# Mutating a nanobody against the dehydratase FabZ

The target was 3-hydroxyacyl-[acyl-carrier-protein] dehydratase FabZ from Bacillota: MLDSNQIKDILPHRQPMSMIDRVLEIKEGEYAIGLKNISVADPIFNGHFPDFHIYPGVLLVESMAQVGAVAILSTEEYKGKYAYFAGIEKAKFKKPVRPGDQLIIESKLIKMRHGLGYAEATCKVDDKIVASAKLSFVIADKLA

The starting binder was a 112-residue nanobody: EVQLVESGGGLVQAGGSLRLSCVASGIGASGNEAAWYRQPPGNERDWVATIAGGFPLYADSVKGRFTVSRDNAKNTLYLQMNSLEPEDTATYYCWDLWGDIWGQGTLVTVSS

Here is the predicted structure of the unmutated complex.
């Protein structure tokens, strides 16, 4: 289990882009399970939407990607590198996510060869899938 | 099912150029996430170049000499190889991420 401070040792993300509150389980290079609490205090709700609080679907995808990145960037081979999206495939949003929801996020690395790979990821609330996607990515040094 | 066919290999003198092609066919062939590898005689298969996420990546040994590109209309991945050296002699393979498949390879021989 990793707390929010320990996640910063693996991921380069900082606020406002850090999405994950805890990592509940990690198997380096294979998968990770993360936890994110959706708080009404999140500044995103000032814009999305001021009178109707729904968590943006794209940030569910980002959250799934960061959980996957924990599994990847925790390995010695990829430590200190950056994960870049190559593609987002078959993203589905099955239930709205609102303040008060707790996301359980699983990202499984299905294939990885020399920094090019993909993961299958899900978000759950109350043990029900609310979002899923296939995420392809490139792991590389900082781009010039 | 995805199939990959490499072509364009051959014999070339050091300092010369070749362009390799990898044609992808079948259901699920995206080509946006693909890579070139090479296997020198008697050695392991080594990564050469990747094209994904709108940008190319190269192994240090080929930077500045090789260019990977893609023609989406033809579902074809290219590797332009310039300033070839004898150490570039290898069988070159393309690999498709989503299909997790390799082509049959195309032999490049660089004579000194």
């Amino acid at each position: 289990m990793l707390d929010s401070n320990q996640i910063k040792d693996i991921l380069p993300h900082r606020q406002p882009m850090s999405m994950i509150d805890r990592v509940l389980e990690i198997k380096e290079g294979e998968y990770a399970i993360g936890l994110k609490n959706i708080s009404v205090a999140d500044p995103i709700f000032n814009g999305h939407f001021p009178d109707f609080h729904i968590y943006p679907g794209v940030l569910l995808v980002e959250s799934m990607a960061q959980v996957g990145a924990v599994a990847i960037l925790s390995t010695e081979e990829y430590k200190g590198k950056y994960a870049y999206f190559a593609g987002i495939e078959k993203a589905k949003f099955k239930k709205p996510v609102r303040p008060g929801d707790q996301l359980i996020i699983e990202s499984k690395l299905i294939k990885m060869r020399h920094g090019l790979g993909y993961a299958e990821a899900t978000c759950k609330v109350d043990d029900k899938i609310v979002a899923s996607a296939k995420l392809s990515f490139v792991i590389a040094d900082k781009l010039a | 099912e995805v199939q990959l066919v490499e072509s364009g290999g051959g014999l070339v003198q050091a300092g010369g150029s070749l362009r390799l092609s990898c044609v992808a066919s079948g259901i699920g062939a995206s080509g946006n996430e693909a890579a070139w590898y090479r296997q020198p005689p008697g050695n392991e298969r080594d990564w050469v170049a990747t094209i994904a996420g709108g940008f190319p990546l190269y192994a240090d040994s080929v930077k500045g000499r090789f260019t990977v590109s893609r023609d989406n209309a033809k579902n074809t991945l290219y590797l332009q190889m310039n300033s070839l050296e004898p150490e570039d002699t290898a069988t070159y393979y393309c690999w498709d991420l989503w299909g997790d498949i390799w082509g049959q390879g195309t032999l490049v021989t660089v004579s000194s």

The site lay mostly on strands of FabZ. Its hydrophobic and aromatic residues included Y84, A86, L116, Y118, V138 and A140, with L143 in a loop. Alongside them were the basic K111, R113 and K134, the acidic E89, the polar S136 and the loop residue H114. The nanobody met this surface with all three CDR loops and part of its framework.

Residues are numbered sequentially along each chain, without an antibody scheme. All structures and effects on binding were predicted by computer, and none was measured. Each step mutated the best design so far, called the template, and was compared with it.

## Step 1: E33R and W95D

With E33R in CDR1 and W95D in CDR3, the nanobody was expected to be a much weaker binder. E33 had hydrogen-bonded to target S136, and W95 had rested against target K111, R113 and L116. The variant could not be placed reliably. Trading a broad ring for a small charged group probably cost packing, but neither mutation was tested alone.

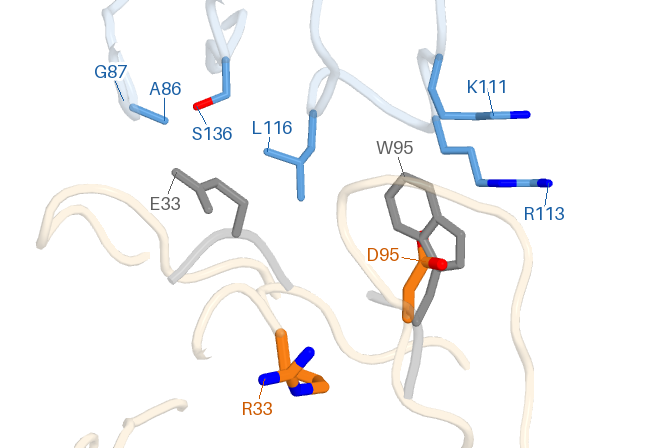
E33R and W95D overlaid on the template's pose near target A86, K111, R113, L116 and S136, with old side chains gray, new ones orange and target residues blue. Throughout, dashed lines are the polar contacts of just the one model drawn; some don't hold up in repeat predictions, and the text doesn't count them.

## Step 2: S30T, G31V, N32K and F55Y

S30T, G31V and N32K in CDR1, with F55Y in CDR2, were expected to give a stronger binder, which became the template. Unlike the asparagine, K32 reached target E89 and formed a salt bridge. Y55 kept the contact with target L143 and added Y84. Binder positions 30 and 31 made no lasting contact, and E33 lost its hydrogen bond to target S136. The new charge pair and the wider aromatic packing may both have helped.

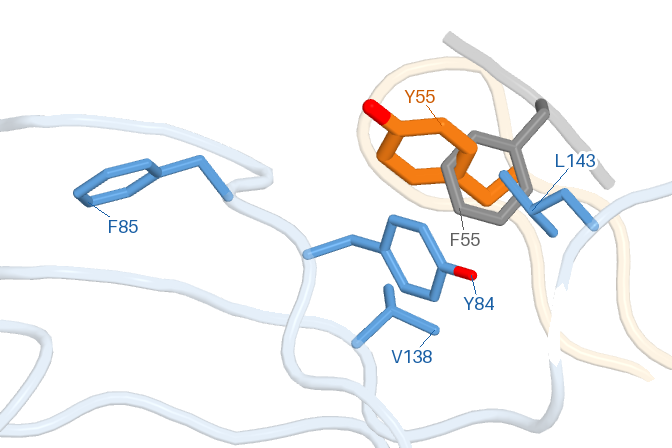
F55Y beside target Y84, F85, V138 and L143.

## Step 3: T50F and D100G

The variant carrying T50F in CDR2 and D100G in CDR3 was expected to be a far weaker binder. F50 extended the threonine's contact with target L116 to G115 and V138. Glycine, however, gave up the salt bridges from D100 to target K111 and R113, and binder W95 and L97 lost some packing. Those losses may have outweighed anything the new ring offered.

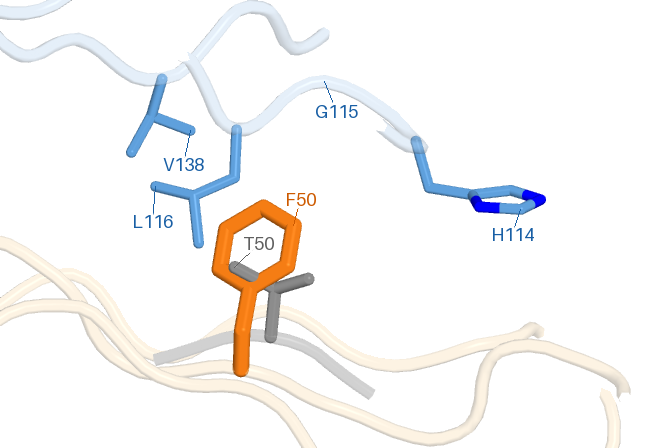
T50F beside target H114, G115, L116 and V138.

## Step 4: E33D and G54I

E33D in CDR1 and G54I in CDR2 were expected to make a stronger binder, and both were carried forward. E33 had lain against target A86 and L116, while the shorter D33 recovered the hydrogen bond to target S136. Aspartate may place its carboxylate better for that hydroxyl. Binder position 54 had no stable contact before or after, although an effect on loop shape remained possible.

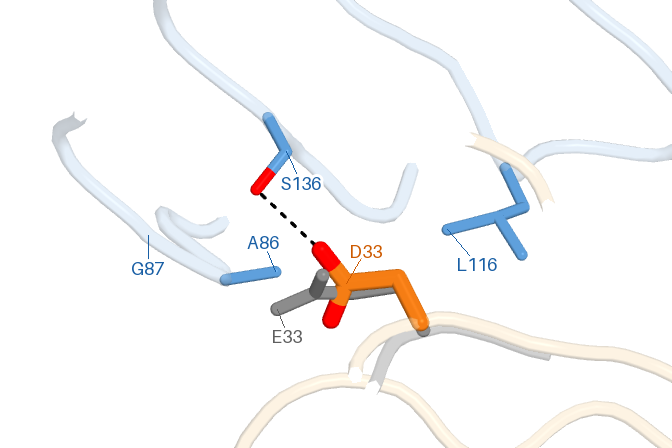
E33D near target A86, G87, L116 and S136.

## Step 5: P56E and G99N

After P56E in CDR2 and G99N in CDR3, the design was expected to be a stronger binder and became the template. Neither position engaged FabZ consistently, before or after, so the contacts did not explain the gain. Replacing proline or glycine changes backbone freedom, which might have affected the neighboring interface residues.

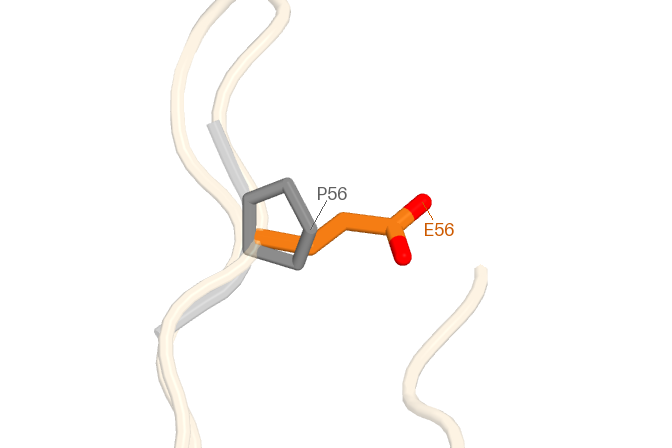
P56E, with no target residue close enough to be drawn.

## Step 6: A52K and Y55M

The CDR2 pair A52K and Y55M was expected to yield a much weaker binder. A52 had only grazed target A86, L116 and V138, while Y55 had leaned on target Y84 and L143. No dependable pose emerged. A long, charged lysine may have been hard to fit against that nonpolar patch, and the tyrosine ring was lost at the same time.

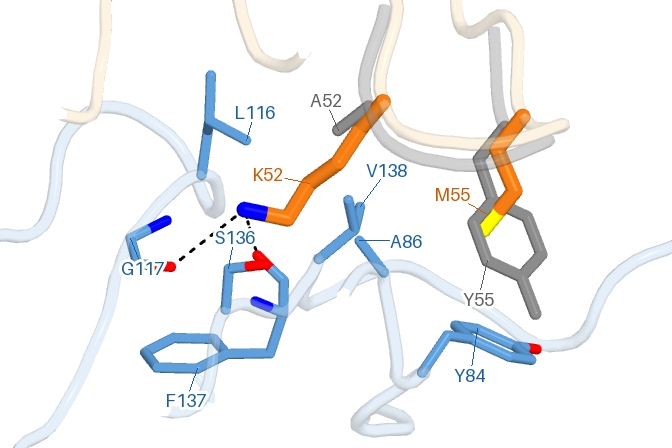
A52K and Y55M with target Y84, A86, L116 and V138.

## Step 7: L97V and D100Q

With L97V and D100Q in CDR3, a far weaker binder was expected. V97 retained target L116, G117 and Y118 but no longer reached K111. Q100 still touched target K111, yet its neutral amide could not form the salt bridges to K111 and R113. As in step 3, a looser hold on this basic patch was a plausible cause, despite a new contact between binder W98 and target L135.

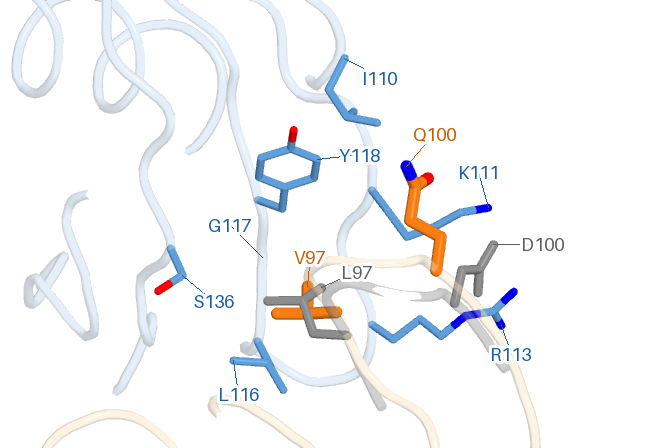
L97V and D100Q among target K111, R113, L116 and Y118.

## Step 8: L57I and W98V

L57I in CDR2 and W98V in CDR3 were expected to leave a much weaker binder. I57 kept target V138 but lost A140. W98 had spanned target E89, Y118, K134 and S136, whereas valine reached only Y118. Both replacements were hydrophobic, which suggested that size and shape mattered here beyond hydrophobicity alone.

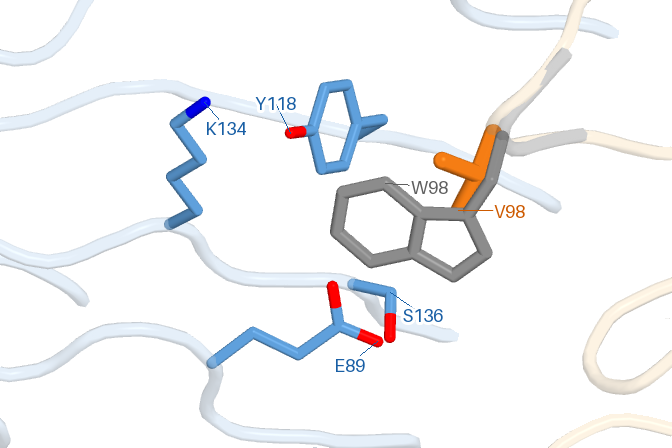
W98V beside target E89, Y118, K134 and S136.

## Step 9: Y55L and D100W

The design with Y55L and D100W was expected to be a weaker binder. L55 held on to target Y84 and L143 and picked up V138, which binder L57 lost. W100 lay along target K111, M112 and R113 without the former salt bridges, and binder W95 and L97 lost their packing against K111. The added bulk apparently did not make up for these losses.

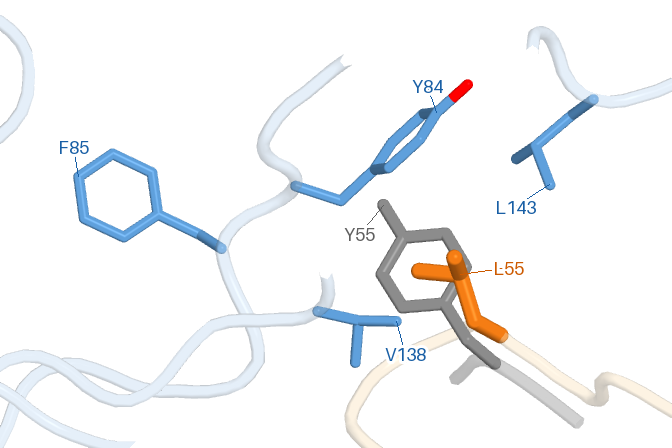
Y55L near target Y84, F85, V138 and L143.

## Step 10: A52H, G53P, Y55W and W95F

Together, A52H, G53P, Y55W and W95F were expected to produce a far weaker binder. The small A52 and G53 had sat at the edge of contact with target A86, Y55 had met target Y84 and L143, and W95 had covered target K111, R113 and L116. The new pose was too uncertain to interpret. Crowding in CDR2 and a smaller ring in CDR3 were both possible causes.

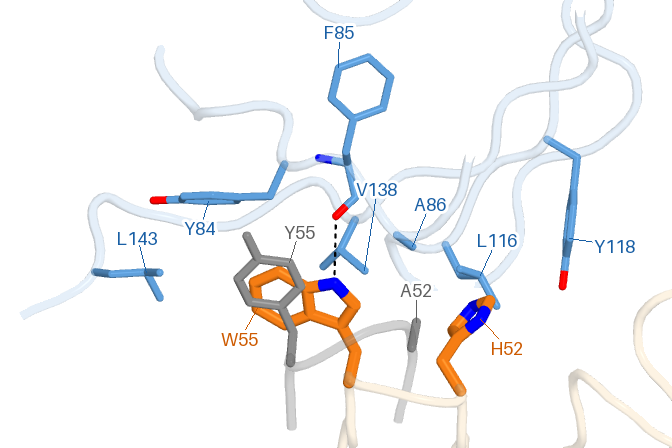
Y55W and A52H with target Y84, A86, L116, V138 and L143.

## Step 11: G53S and L97P

G53S with L97P was expected to give a much weaker binder. S53 gained a hydrogen bond to the backbone of target A86, and binder Y55 gained one to that of F85. P97, however, lost target K111 and G117, while binder D33 switched from target S136 to Y118. Proline may have distorted CDR3, since binder W95 also left target L116. New hydrogen bonds did not guarantee a better prediction.

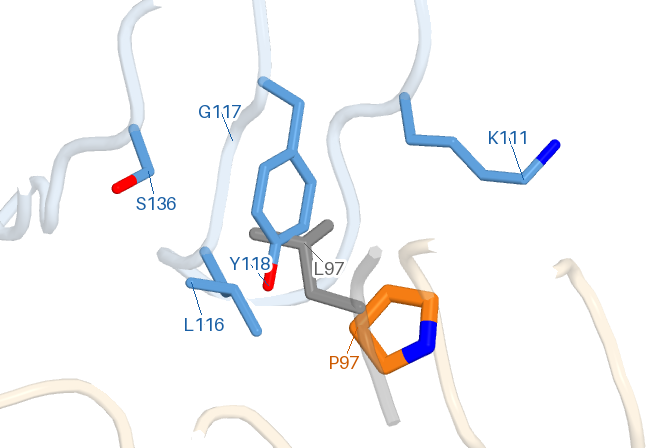
L97P among target K111, L116, G117 and Y118.

## Step 12: W95V and L97Y

The CDR3 mutations W95V and L97Y were expected to result in a far weaker binder. Of the tryptophan's partners, V95 only brushed target R113. Y97 kept target L116 and Y118 but exchanged K111 and G117 for R113. Contacts also shifted in CDR1 and CDR2, suggesting that moving bulk from one position to the other had reseated the nanobody.

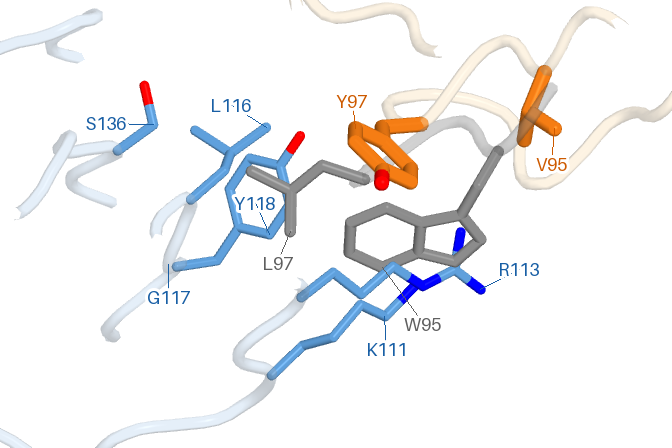
L97Y and W95V near target K111, R113, L116 and Y118.

## Step 13: D33I, G53A, W95F and D100K

With D33I, G53A, W95F and D100K, the nanobody was expected to be a much weaker binder. No trustworthy complex was predicted, so any explanation rested on the old contacts. Isoleucine could not reproduce the hydrogen bond from D33 to target S136, and phenylalanine offered less surface than W95. Lysine put a positive charge where D100 had paired with target K111 and R113, probably inviting repulsion.

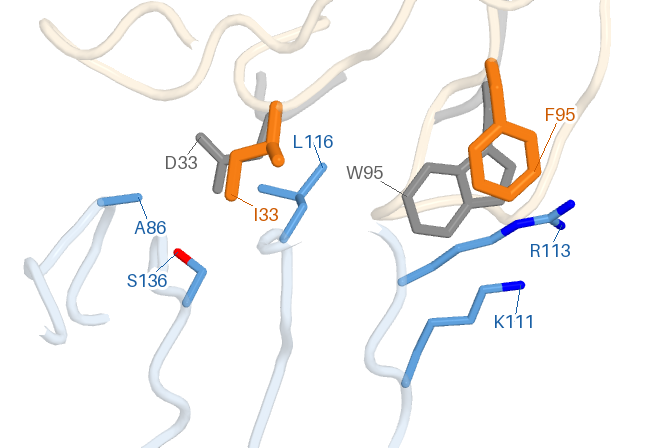
D33I and W95F with target A86, K111, R113, L116 and S136.

## Step 14: Y55D and L57N

Y55D and L57N in CDR2 were expected to make a weaker binder. D55 touched target V138 in place of Y84 and L143, and N57 only skimmed target V138 and A140, where leucine had packed. Short polar side chains seemed a poor match for this largely hydrophobic part of the site.

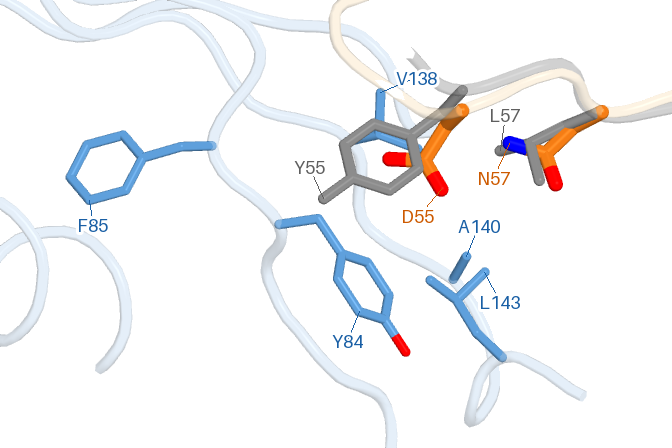
Y55D and L57N beside target Y84, V138, A140 and L143.

## Step 15: D33S, T50R, Y55F and L97F

The combination of D33S, T50R, Y55F and L97F was expected to be a far weaker binder. Binder D33, T50 and L97 had all converged on target L116, and Y55F restored the starting residue. The variant's position on FabZ remained unresolved. Arginine and a bulky ring may have crowded the area around target L116, but the separate effects were unknown.

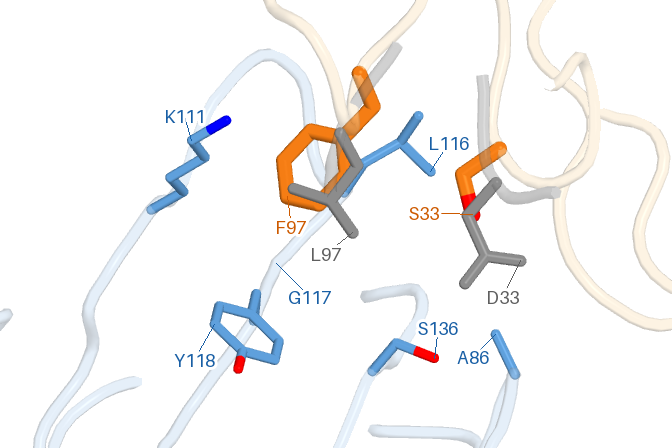
L97F and D33S near target K111, L116, Y118 and S136.

## Step 16: K32R, A34L, L57W and W95R

From K32R, A34L, L57W and W95R, a much weaker binder was expected. Its contacts could not be assigned with confidence. Arginine could in principle have preserved the salt bridge from K32 to target E89. However, W95R brought positive charge to a position facing target K111 and R113, while A34L and L57W added bulk near target L116 and V138, respectively. Repulsion or crowding could have been responsible.

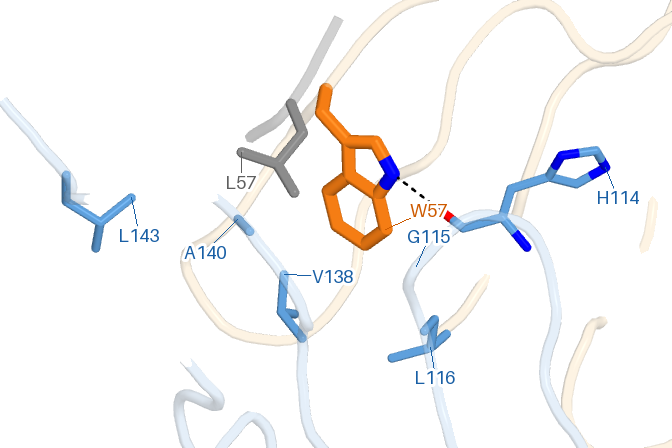
L57W among target H114, L116, V138, A140 and L143.

## Step 17: D33G and L97F

The variant with D33G and L97F was expected to be a far weaker binder. Glycine lost the hydrogen bond to target S136 and most of the contact with L116. F97 kept all of leucine's partners and added a backbone hydrogen bond to target K111. Yet binder L57, W95 and W98 lost target A140, L116 and K134, respectively, so the larger ring or the missing aspartate may have disturbed the wider fit.

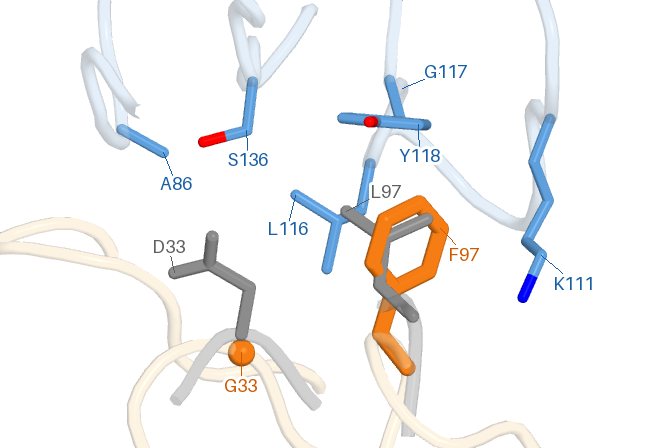
L97F and D33G with target K111, L116, G117, Y118 and S136.

## The final design

The best design was the template from step 5: EVQLVESGGGLVQAGGSLRLSCVASGIGATVKDAAWYRQPPGNERDWVATIAGIYELYADSVKGRFTVSRDNAKNTLYLQMNSLEPEDTATYYCWDLWNDIWGQGTLVTVSS

It carried S30T, G31V, N32K, E33D, G54I, F55Y, P56E and G99N. It was expected to be a much stronger binder than the starting nanobody, although its interface was predicted with only moderate confidence.

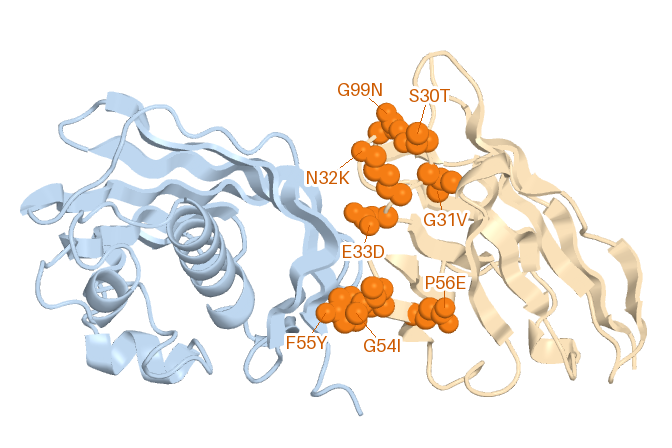
The final complex, with the target pale blue, the binder pale orange and side chains that differ from the start as orange spheres.

## What FabZ wanted from a binder

Because mutations always came in groups, preferences at single positions were inferences. In CDR3, the predictions favored tryptophans at 95 and 98 and leucine at 97, together covering the target surface around L116 and Y118. They also favored aspartate at 100, paired with target K111 and R113. Framework W47 and W102 contacted target H114 and R113, respectively, but were never varied.

In CDR1, the favored design placed lysine at 32 opposite target E89 and a short acid at 33 beside target S136. In CDR2, it had threonine at 50 against target L116, tyrosine at 55 against Y84 and L143, and leucine at 57 against V138 and A140, with small residues at binder positions 52 and 53.

The predictions disfavored designs that removed the negative charge at 100, shrank either CDR3 tryptophan, replaced L97 or L57, or set charged side chains against the hydrophobic patch. Every predicted gain left binder W95, L97, W98 and D100 intact and adjusted other loop positions.